# Nanobody variants against a winged helix-turn-helix protein

The target was a winged helix-turn-helix domain-containing protein from Alphaproteobacteria.

Target sequence: MLRRQESDYSRRKRVGVTYRFGGWKLRTKTRELHSPRGEAVRLTKVEHALLVAFLDKPQIPLAREHLLQSTRIHEDIFDRSIDVQILRLRKKLELDASSPRMILTQRGRGYVFALPVERD

Starting nanobody (VHH), numbered sequentially along the chain: QVQLQESGGGLVQAGGSLRLSCTVSGRTEDVYPMGWFRQAAGKGREFVAAMNSYIGLTYHTDSVKGRFTISKDSAKNTMYLQMNSLKPEDTAVYYCAHIRQLAPNLSESDVLNWGQGTQVTVSS

Folding the sequences together gives this model.
């Protein structure tokens, strides 16, 4: 019970972290995503929440329910197709969204972020 | 807590083969990546091989590529290291390891949990 409260508190304290993966950089405080070449890439609030969910648990399959839960803070979560949101995120991150190397589909389990992730 | 138990070590002639096993207990989900490290006398633990079947990747250190194969049996919660064409320089204590994430240049600082080790001795 006490650990559940600390987990929730720890989640809220993640505001302002920097993630690095595959030459990309995400600053969560400002929602700034930069490509390996340094180009700024815009993310919607939903796309940002999904990406953070992946970067918090790299290389572990995330169920669609978990991904939906990660986006429920925003009113735009009325879009119930996580698959559509994943495709939009892939189009911004993957060299070829139809042959993804970062956000992989795990049939029957959801999706997995394949790259190692470092955070400050 | 995840617990890791190695077995299969022993004494073998150069050119021979051994298969190491690592049985996982306590928690079987989300224990990937997993891998093997080894420690020769007087040295630190060094990376040998690792895998994560969720992302379809395996890594081997250069000195064991083509000779060692890492695999798993999910039904038995057991990971294996098949070691062929063994050399005296492969002599070490071999450790099963639960690794934080699969990345290039893994070191012991990337390990979350260790097994207790199994000795492999390769005689010339």
């Amino acid at each position: 019970m006490l650990r559940r409260q600390e987990s929730d508190y720890s989640r809220r304290k993640r505001v302002g972290v920097t993630y690095r993966f595959g030459g990309w950089k995400l600053r969560t405080k400002t929602r700034e995503l930069h490509s390996p070449r340094g180009e700024a890439v815009r993310l919607t609030k939903v796309e940002h929440a999904l990406l953070v969910a992946f970067l918090d648990k790299p290389q572990i399959p995330l169920a669609r329910e978990h991904l939906l839960q990660s986006t429920r803070i925003h009113e735009d979560i009325f879009d119930r197709s996580i698959d559509v949101q994943i495709l939009r995120l892939r189009k911004k991150l993957e060299l070829d969204a139809s042959s993804p190397r970062m956000i992989l589909t795990q049939r029957g389990r959801g999706y997995v972020f394949a790259l190692p992730v470092e955070r400050d | 807590q995840v617990q890791l138990q190695e077995s299969g070590g022993g004494l073998v002639q150069a050119g021979g083969s051994l298969r190491l096993s690592c049985t996982v207990s306590g928690r079987t989900e989300d224990v990937y990546p997993m891998g093997w490290f080894r420690q020769a006398a007087g040295k630190g633990r060094e990376f040998v091989a690792a895998m994560n079947s969720y992302i379809g990747l395996t890594y081997h250190t250069d000195s064991v590529k083509g000779r060692f194969t890492i695999s798993k049996d999910s039904a038995k919660n057991t990971m294996y290291l098949q070691m062929n064409s063994l050399k005296p320089e492969d002599t070490a204590v071999y450790y099963c390891a639960h690794i934080r994430q699969l990345a290039p240049n893994l070191s012991e600082s990337d390990v979350l949990n260790w097994g207790q080790g199994t000795q492999v001795t390769v005689s010339s």

Binding was never measured, and all structures and outcomes described here are computational predictions.

## CDR2 and CDR3 around target Gln59 and Pro116

Asn52Tyr/Tyr54Ser was compared with its parent, the starting design, and predicted binding strongly favored the parent. In the parent's CDR2, Asn52 hydrogen-bonded to the backbone of target Gln59. Binder Tyr54 lay against target Pro61 and Arg109, and hydrogen-bonded to Arg109 and, through its own backbone, to target Gln106. The variant could not be placed reliably, so the effects of adding bulk at 52 and removing it at 54 remained unresolved.

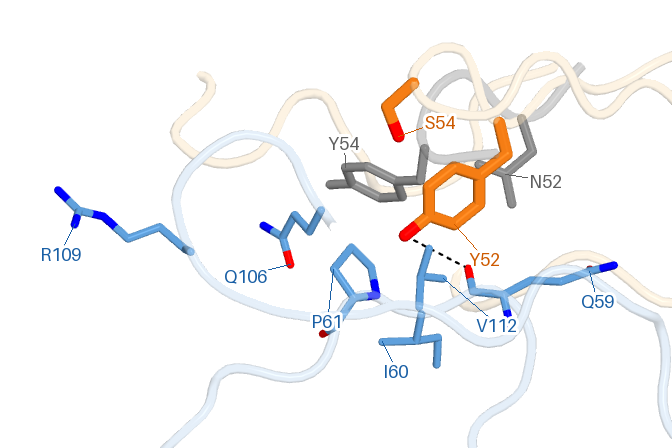
Asn52Tyr/Tyr54Ser near target Gln59, Pro61, Gln106 and Arg109, with old side chains in gray, new ones in orange and target residues in blue. Dashes in these pictures mark polar contacts in a single prediction; the text goes by what most predictions agree on, which may be fewer bonds.

Tyr54Asp/Gln101Val sent predicted affinity sharply down. In the parent's CDR3, Gln101 rested on target Pro116 and hydrogen-bonded to target Glu118 and the backbone of target Val117. A valine side chain cannot form such bonds, and aspartate offers target Pro61 little nonpolar surface. Either replacement could explain why no dependable complex emerged.

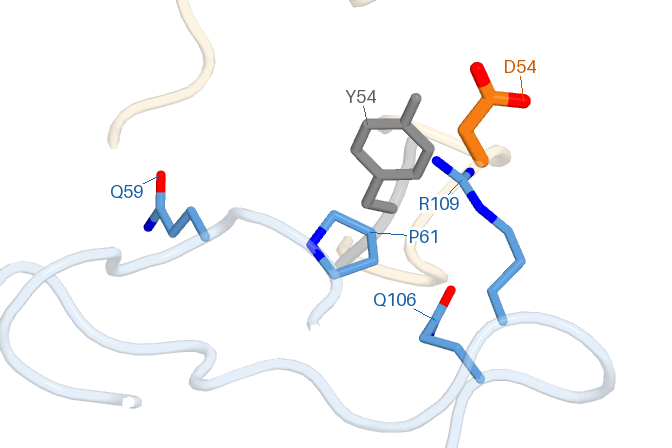
Tyr54Asp beside target Gln59, Pro61, Gln106 and Arg109.

Introducing Ala103Glu raised the binder's predicted affinity, and this variant became the parent. Glutamate sat against target Pro116, as alanine had, while binder Tyr54 lost its packing against target Arg109. The methylene groups of glutamate can cover a proline ring, but the contacts did not explain the gain.

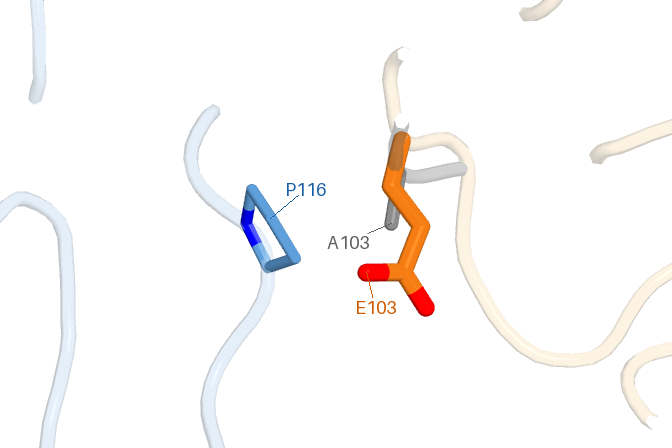
Ala103Glu next to target Pro116.

Predicted binding deteriorated greatly after Arg100Lys/Leu102Tyr. In the parent, Arg100 had no consistent partner on the target, and Leu102 hydrogen-bonded through its backbone to target Gln59. The variant had no well-defined binding mode. Because that bond came from the main chain, the replacements may have acted indirectly, by altering the shape of CDR3.

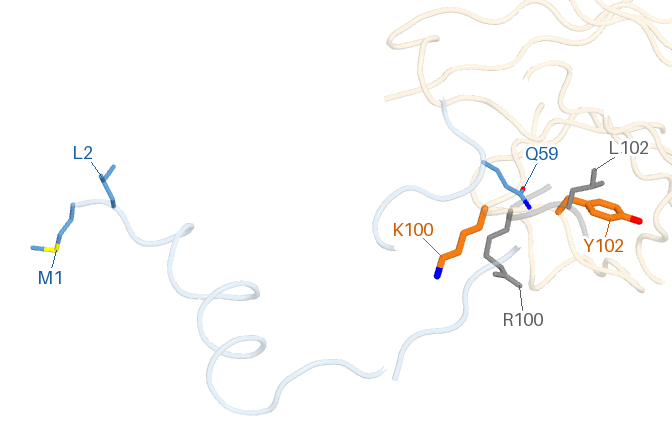
Arg100Lys/Leu102Tyr with target Met1, Leu2 and Gln59.

Set against the parent, Tyr54Phe/Ile55Leu was at a large disadvantage in modelled binding. Binder Phe54 kept the contact with target Pro61 and regained the one with Arg109, but lost its backbone hydrogen bond to target Gln106. Binder Leu55 touched target Gln59, Val112 and Ala114, just as isoleucine had. The missing hydroxyl or the altered branching may have shifted the CDR2 backbone, although both replacements were conservative.

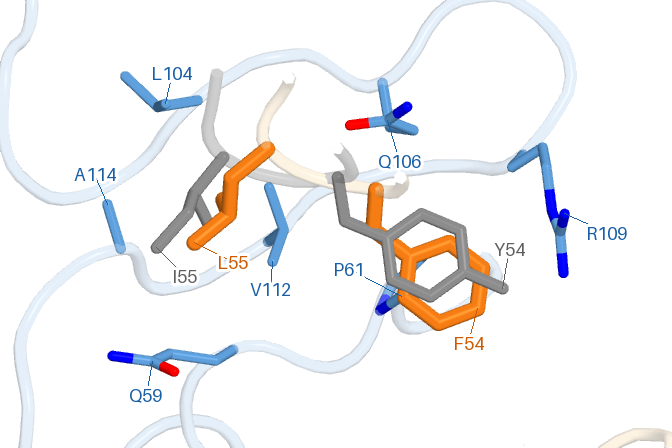
Tyr54Phe/Ile55Leu among target Gln59, Pro61, Gln106, Arg109, Val112 and Ala114.

Computed affinity fell steeply with Tyr54Gly/Gln101Arg/Leu112Phe. Glycine removed the ring that had covered target Pro61. Arginine put a longer, charged side chain where binder Gln101 had met target Pro116 and the Val117 backbone, while binder Leu112 had made no lasting contact. The variant's position on the target was uncertain, and no single replacement could be blamed.

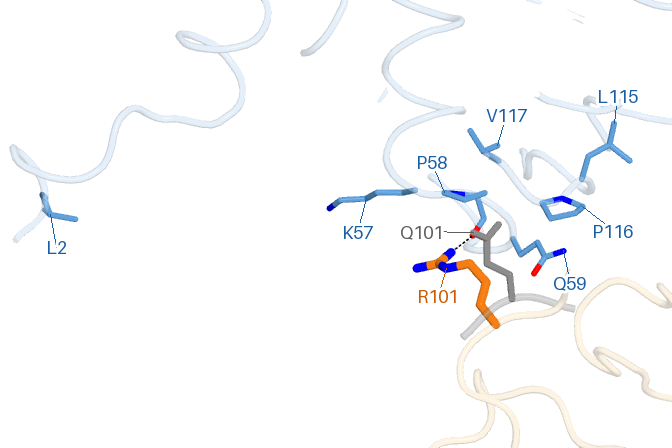
Gln101Arg near target Lys57, Gln59, Pro116 and Val117.

## CDR1 and the tip of CDR2

Introducing Pro33Thr/Tyr54Ile/Asp110Asn increased predicted affinity, and all three replacements were carried forward. Binder Ile54 kept the contact with target Pro61 and the backbone bond to Gln106, and added packing against target Gln106 and Val112. Binder Thr33, like proline before it, only grazed target Gln59, and binder position 110 still had no regular partner.

Elsewhere in CDR1, Asp30 gained a salt bridge with target Lys57, and binder Asp30 and Tyr32 both settled against target Ile60. Removing the rigid proline may have let the loop approach more closely, but no variant isolated that effect.

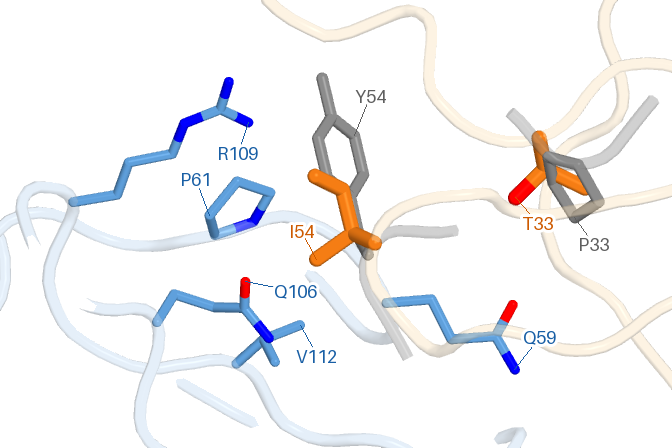
Pro33Thr and Tyr54Ile with target Gln59, Pro61, Gln106 and Val112.

After Ile55Val/Gln101Pro, modelled binding was much weaker. In the parent, Ile55 lay across target Gln59, Val112 and Ala114, and Gln101 still engaged target Pro116 and Val117. Valine is one carbon smaller than isoleucine, while proline constrains the backbone and cannot donate a hydrogen bond. Either could have mattered, but the complex was too uncertain to show how.

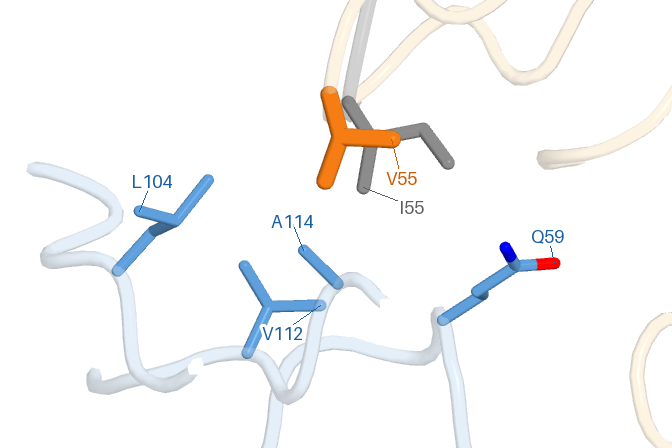
Ile55Val facing target Gln59, Leu104, Val112 and Ala114.

Between Tyr32Thr/Ile54Tyr and the parent, the predicted advantage went to the variant, which became the new parent. Binder Thr32 stayed against target Ile60, gave up the contact with Pro61 and gained a hydrogen bond to the backbone of target Gln59. Binder Thr33 now also hydrogen-bonded to Gln59. The restored Tyr54 exchanged target Val112 for Arg109 and kept the contacts with target Pro61 and Gln106. A smaller residue at 32 plausibly helped CDR1 fit around Gln59, although the two replacements were not tested separately.

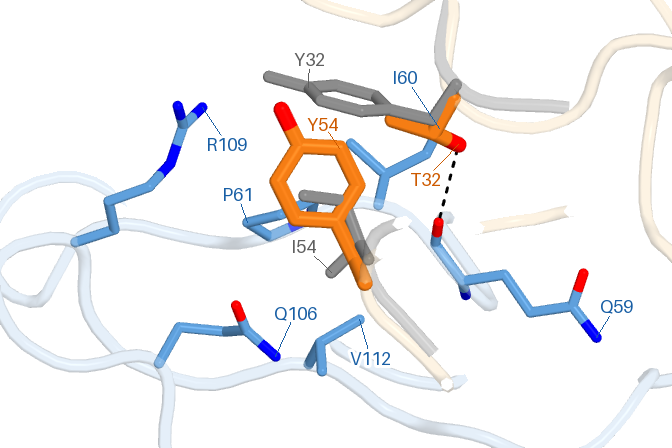
Tyr32Thr/Ile54Tyr alongside target Gln59, Ile60, Pro61, Gln106 and Arg109.

Tyr54Leu alone produced a large drop in predicted affinity. Leucine still touched target Pro61 and Gln106, but lost the packing against target Arg109 and the backbone bond to Gln106. Binder Thr32 also lost its packing against target Ile60. Hydrophobicity alone therefore seemed insufficient at position 54, where side-chain shape may affect how the neighboring loop sits.

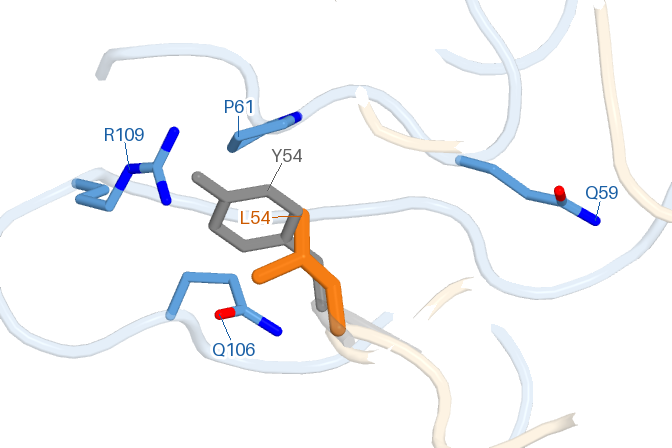
Tyr54Leu beside target Gln59, Pro61, Gln106 and Arg109.

## The target's Lys57–Pro61 loop and adjacent strands

Introducing Asp30Leu/Thr32Asn/Gln101Ser greatly lowered computed affinity. Leucine could not preserve the salt bridge to target Lys57, and asparagine reshaped the residue that had fitted against target Gln59 and Ile60. Serine was perhaps too short to reach the backbone of target Val117. These remained chemical inferences, since the variant gave no trustworthy docked structure.

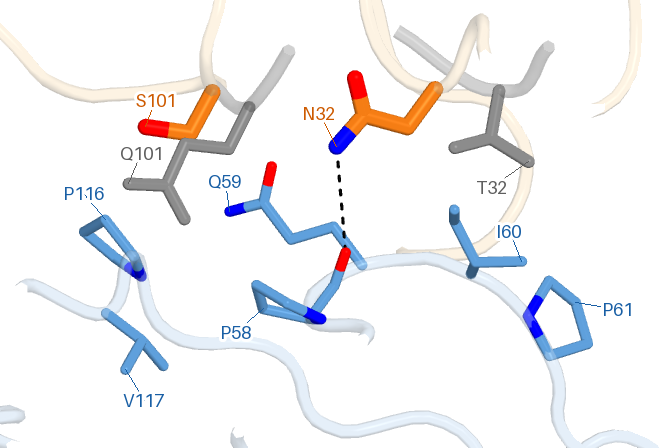
Thr32Asn and Gln101Ser with target Gln59, Ile60, Pro116 and Val117.

Expected binding worsened severely after Asn52Asp/Leu102Thr. Both parent residues had hydrogen-bonded to target Gln59, with Asn52 reaching its backbone and Leu102 using its own. Aspartate lacks the amide donor of asparagine, and a β-branched threonine could alter the CDR3 main chain. The hold on Gln59 may thus have weakened from either side, though the variant's placement was unresolved.

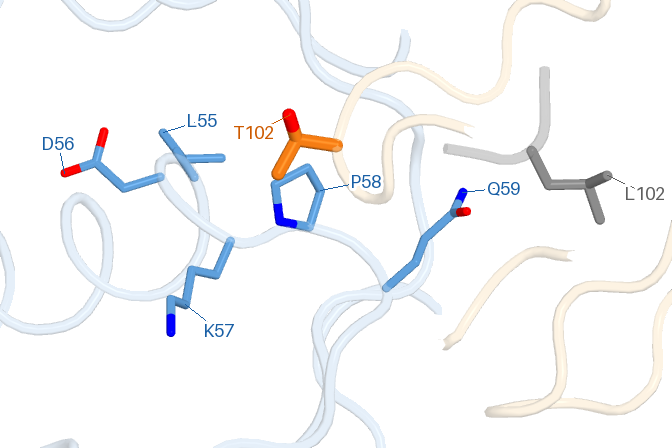
Leu102Thr, overlaid on the parent's pose, near target Lys57, Pro58 and Gln59.

Tyr54Gln was weighed against the parent, and the parent had the stronger predicted binding. Glutamine retained the contact with target Pro61 and the backbone bond to Gln106, but no longer packed against target Gln106 or Arg109. A flexible polar side chain apparently covered this surface less well than the tyrosine ring.

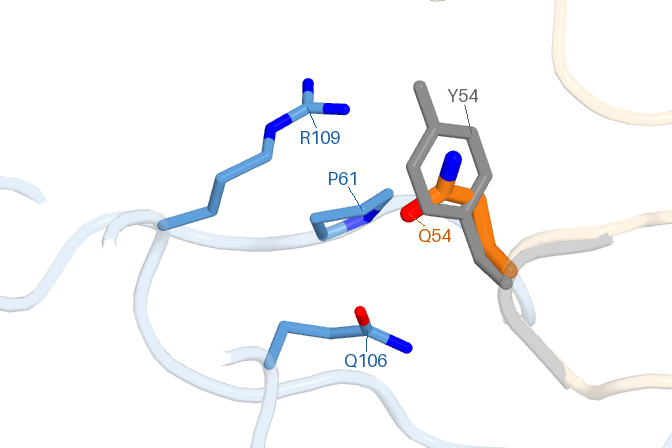
Tyr54Gln next to target Pro61, Gln106 and Arg109.

With Tyr54Leu/Glu108Gln, modelled affinity went down. Binder Leu54 again touched target Pro61 and Gln106 and missed Arg109, but this time kept its backbone bond to Gln106. Packing was lost between binder Thr32 and target Ile60, and between binder Ile55 and target Val112. The decline was milder than with Tyr54Leu alone, possibly because the backbone bond survived. Binder position 108 had no persistent contact in either form, so how it contributed was unclear.

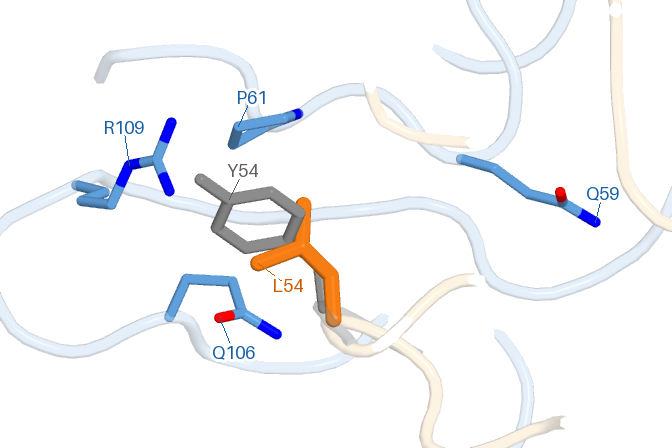
Tyr54Leu with target Gln59, Pro61, Gln106 and Arg109.

Introducing Asp30Asn/Leu102Met reduced predicted affinity by a wide margin. Asparagine kept the size of binder Asp30, which had lain against target Ile60, but removed the charge that paired with target Lys57. Methionine could in principle have kept the backbone bond to target Gln59. No reliable complex was obtained, and loss of the salt bridge was a plausible but unseparated cause.

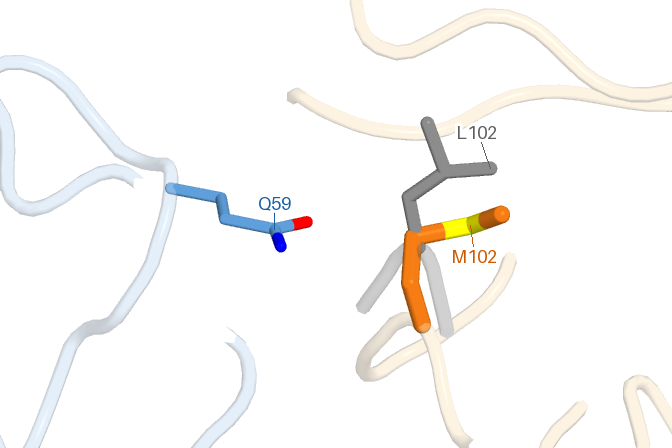
Leu102Met, superimposed on the parent's pose, beside target Gln59.

Computed binding deteriorated sharply after Ile55Thr. Isoleucine had covered target Gln59, Val112 and Ala114, and this replacement alone left the binder without a well-defined position. Threonine is also β-branched, but it is smaller and carries a hydroxyl, which probably suited the nonpolar Val112 and Ala114 poorly.

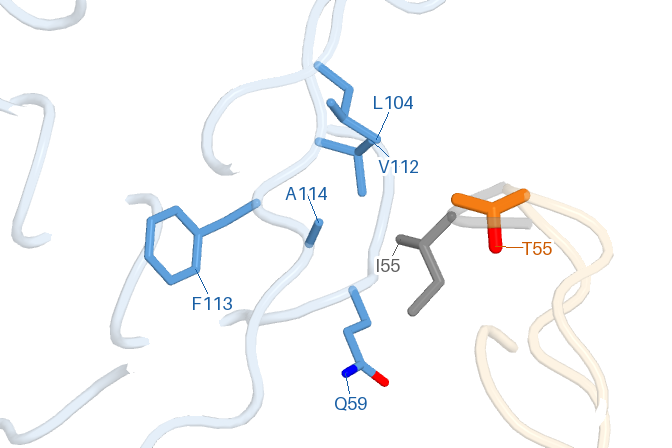
Ile55Thr, overlaid on the parent's pose, facing target Gln59, Leu104, Val112 and Ala114.

## The whole interface

The best design was the Tyr32Thr/Ile54Tyr variant, which differed from the start by Tyr32Thr/Pro33Thr/Ala103Glu/Asp110Asn. Its predicted binding was far better than that of the starting nanobody, and its interface was modelled with confidence.

Final sequence: QVQLQESGGGLVQAGGSLRLSCTVSGRTEDVTTMGWFRQAAGKGREFVAAMNSYIGLTYHTDSVKGRFTISKDSAKNTMYLQMNSLKPEDTAVYYCAHIRQLEPNLSESNVLNWGQGTQVTVSS

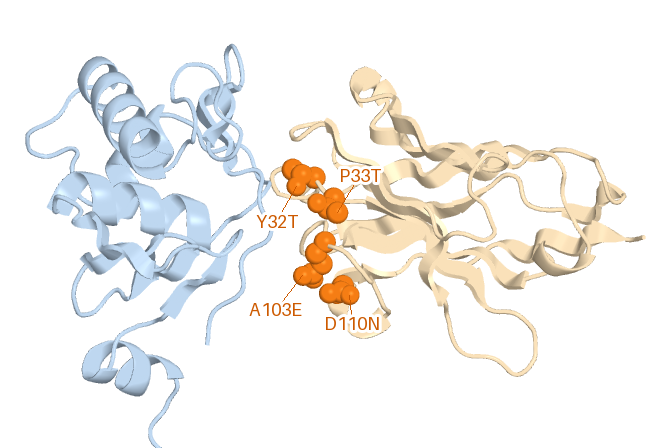
The final complex, with the target in pale blue, the binder in pale orange and the side chains that differ from the start as orange spheres.

The predictions favored a binder that surrounded target Gln59 with hydrogen bonds from all three CDRs, through Thr32, Thr33, Asn52 and the backbone of Leu102. An acidic residue at binder position 30 complemented target Lys57 and joined Thr32 against target Ile60. In CDR3, Gln101 reached target Pro116 and the Val117 backbone, and glutamate was preferred to alanine at 103.

In CDR2, the predictions favored a nonpolar isoleucine at 55, over target Val112 and Ala114. At 54 they favored broad packing around target Pro61 and Gln106, with the backbone bond to Gln106 intact. Tyrosine provided this in the final design, as isoleucine had in an earlier parent.

The clearest replacements to avoid were threonine at 55 and leucine or glutamine at 54, each of which weakened predicted binding on its own. Every variant that altered binder Asp30, Asn52, Gln101 or Leu102 also fared far worse. Those always carried other replacements, so the predictions supported keeping these residues without showing that each was essential.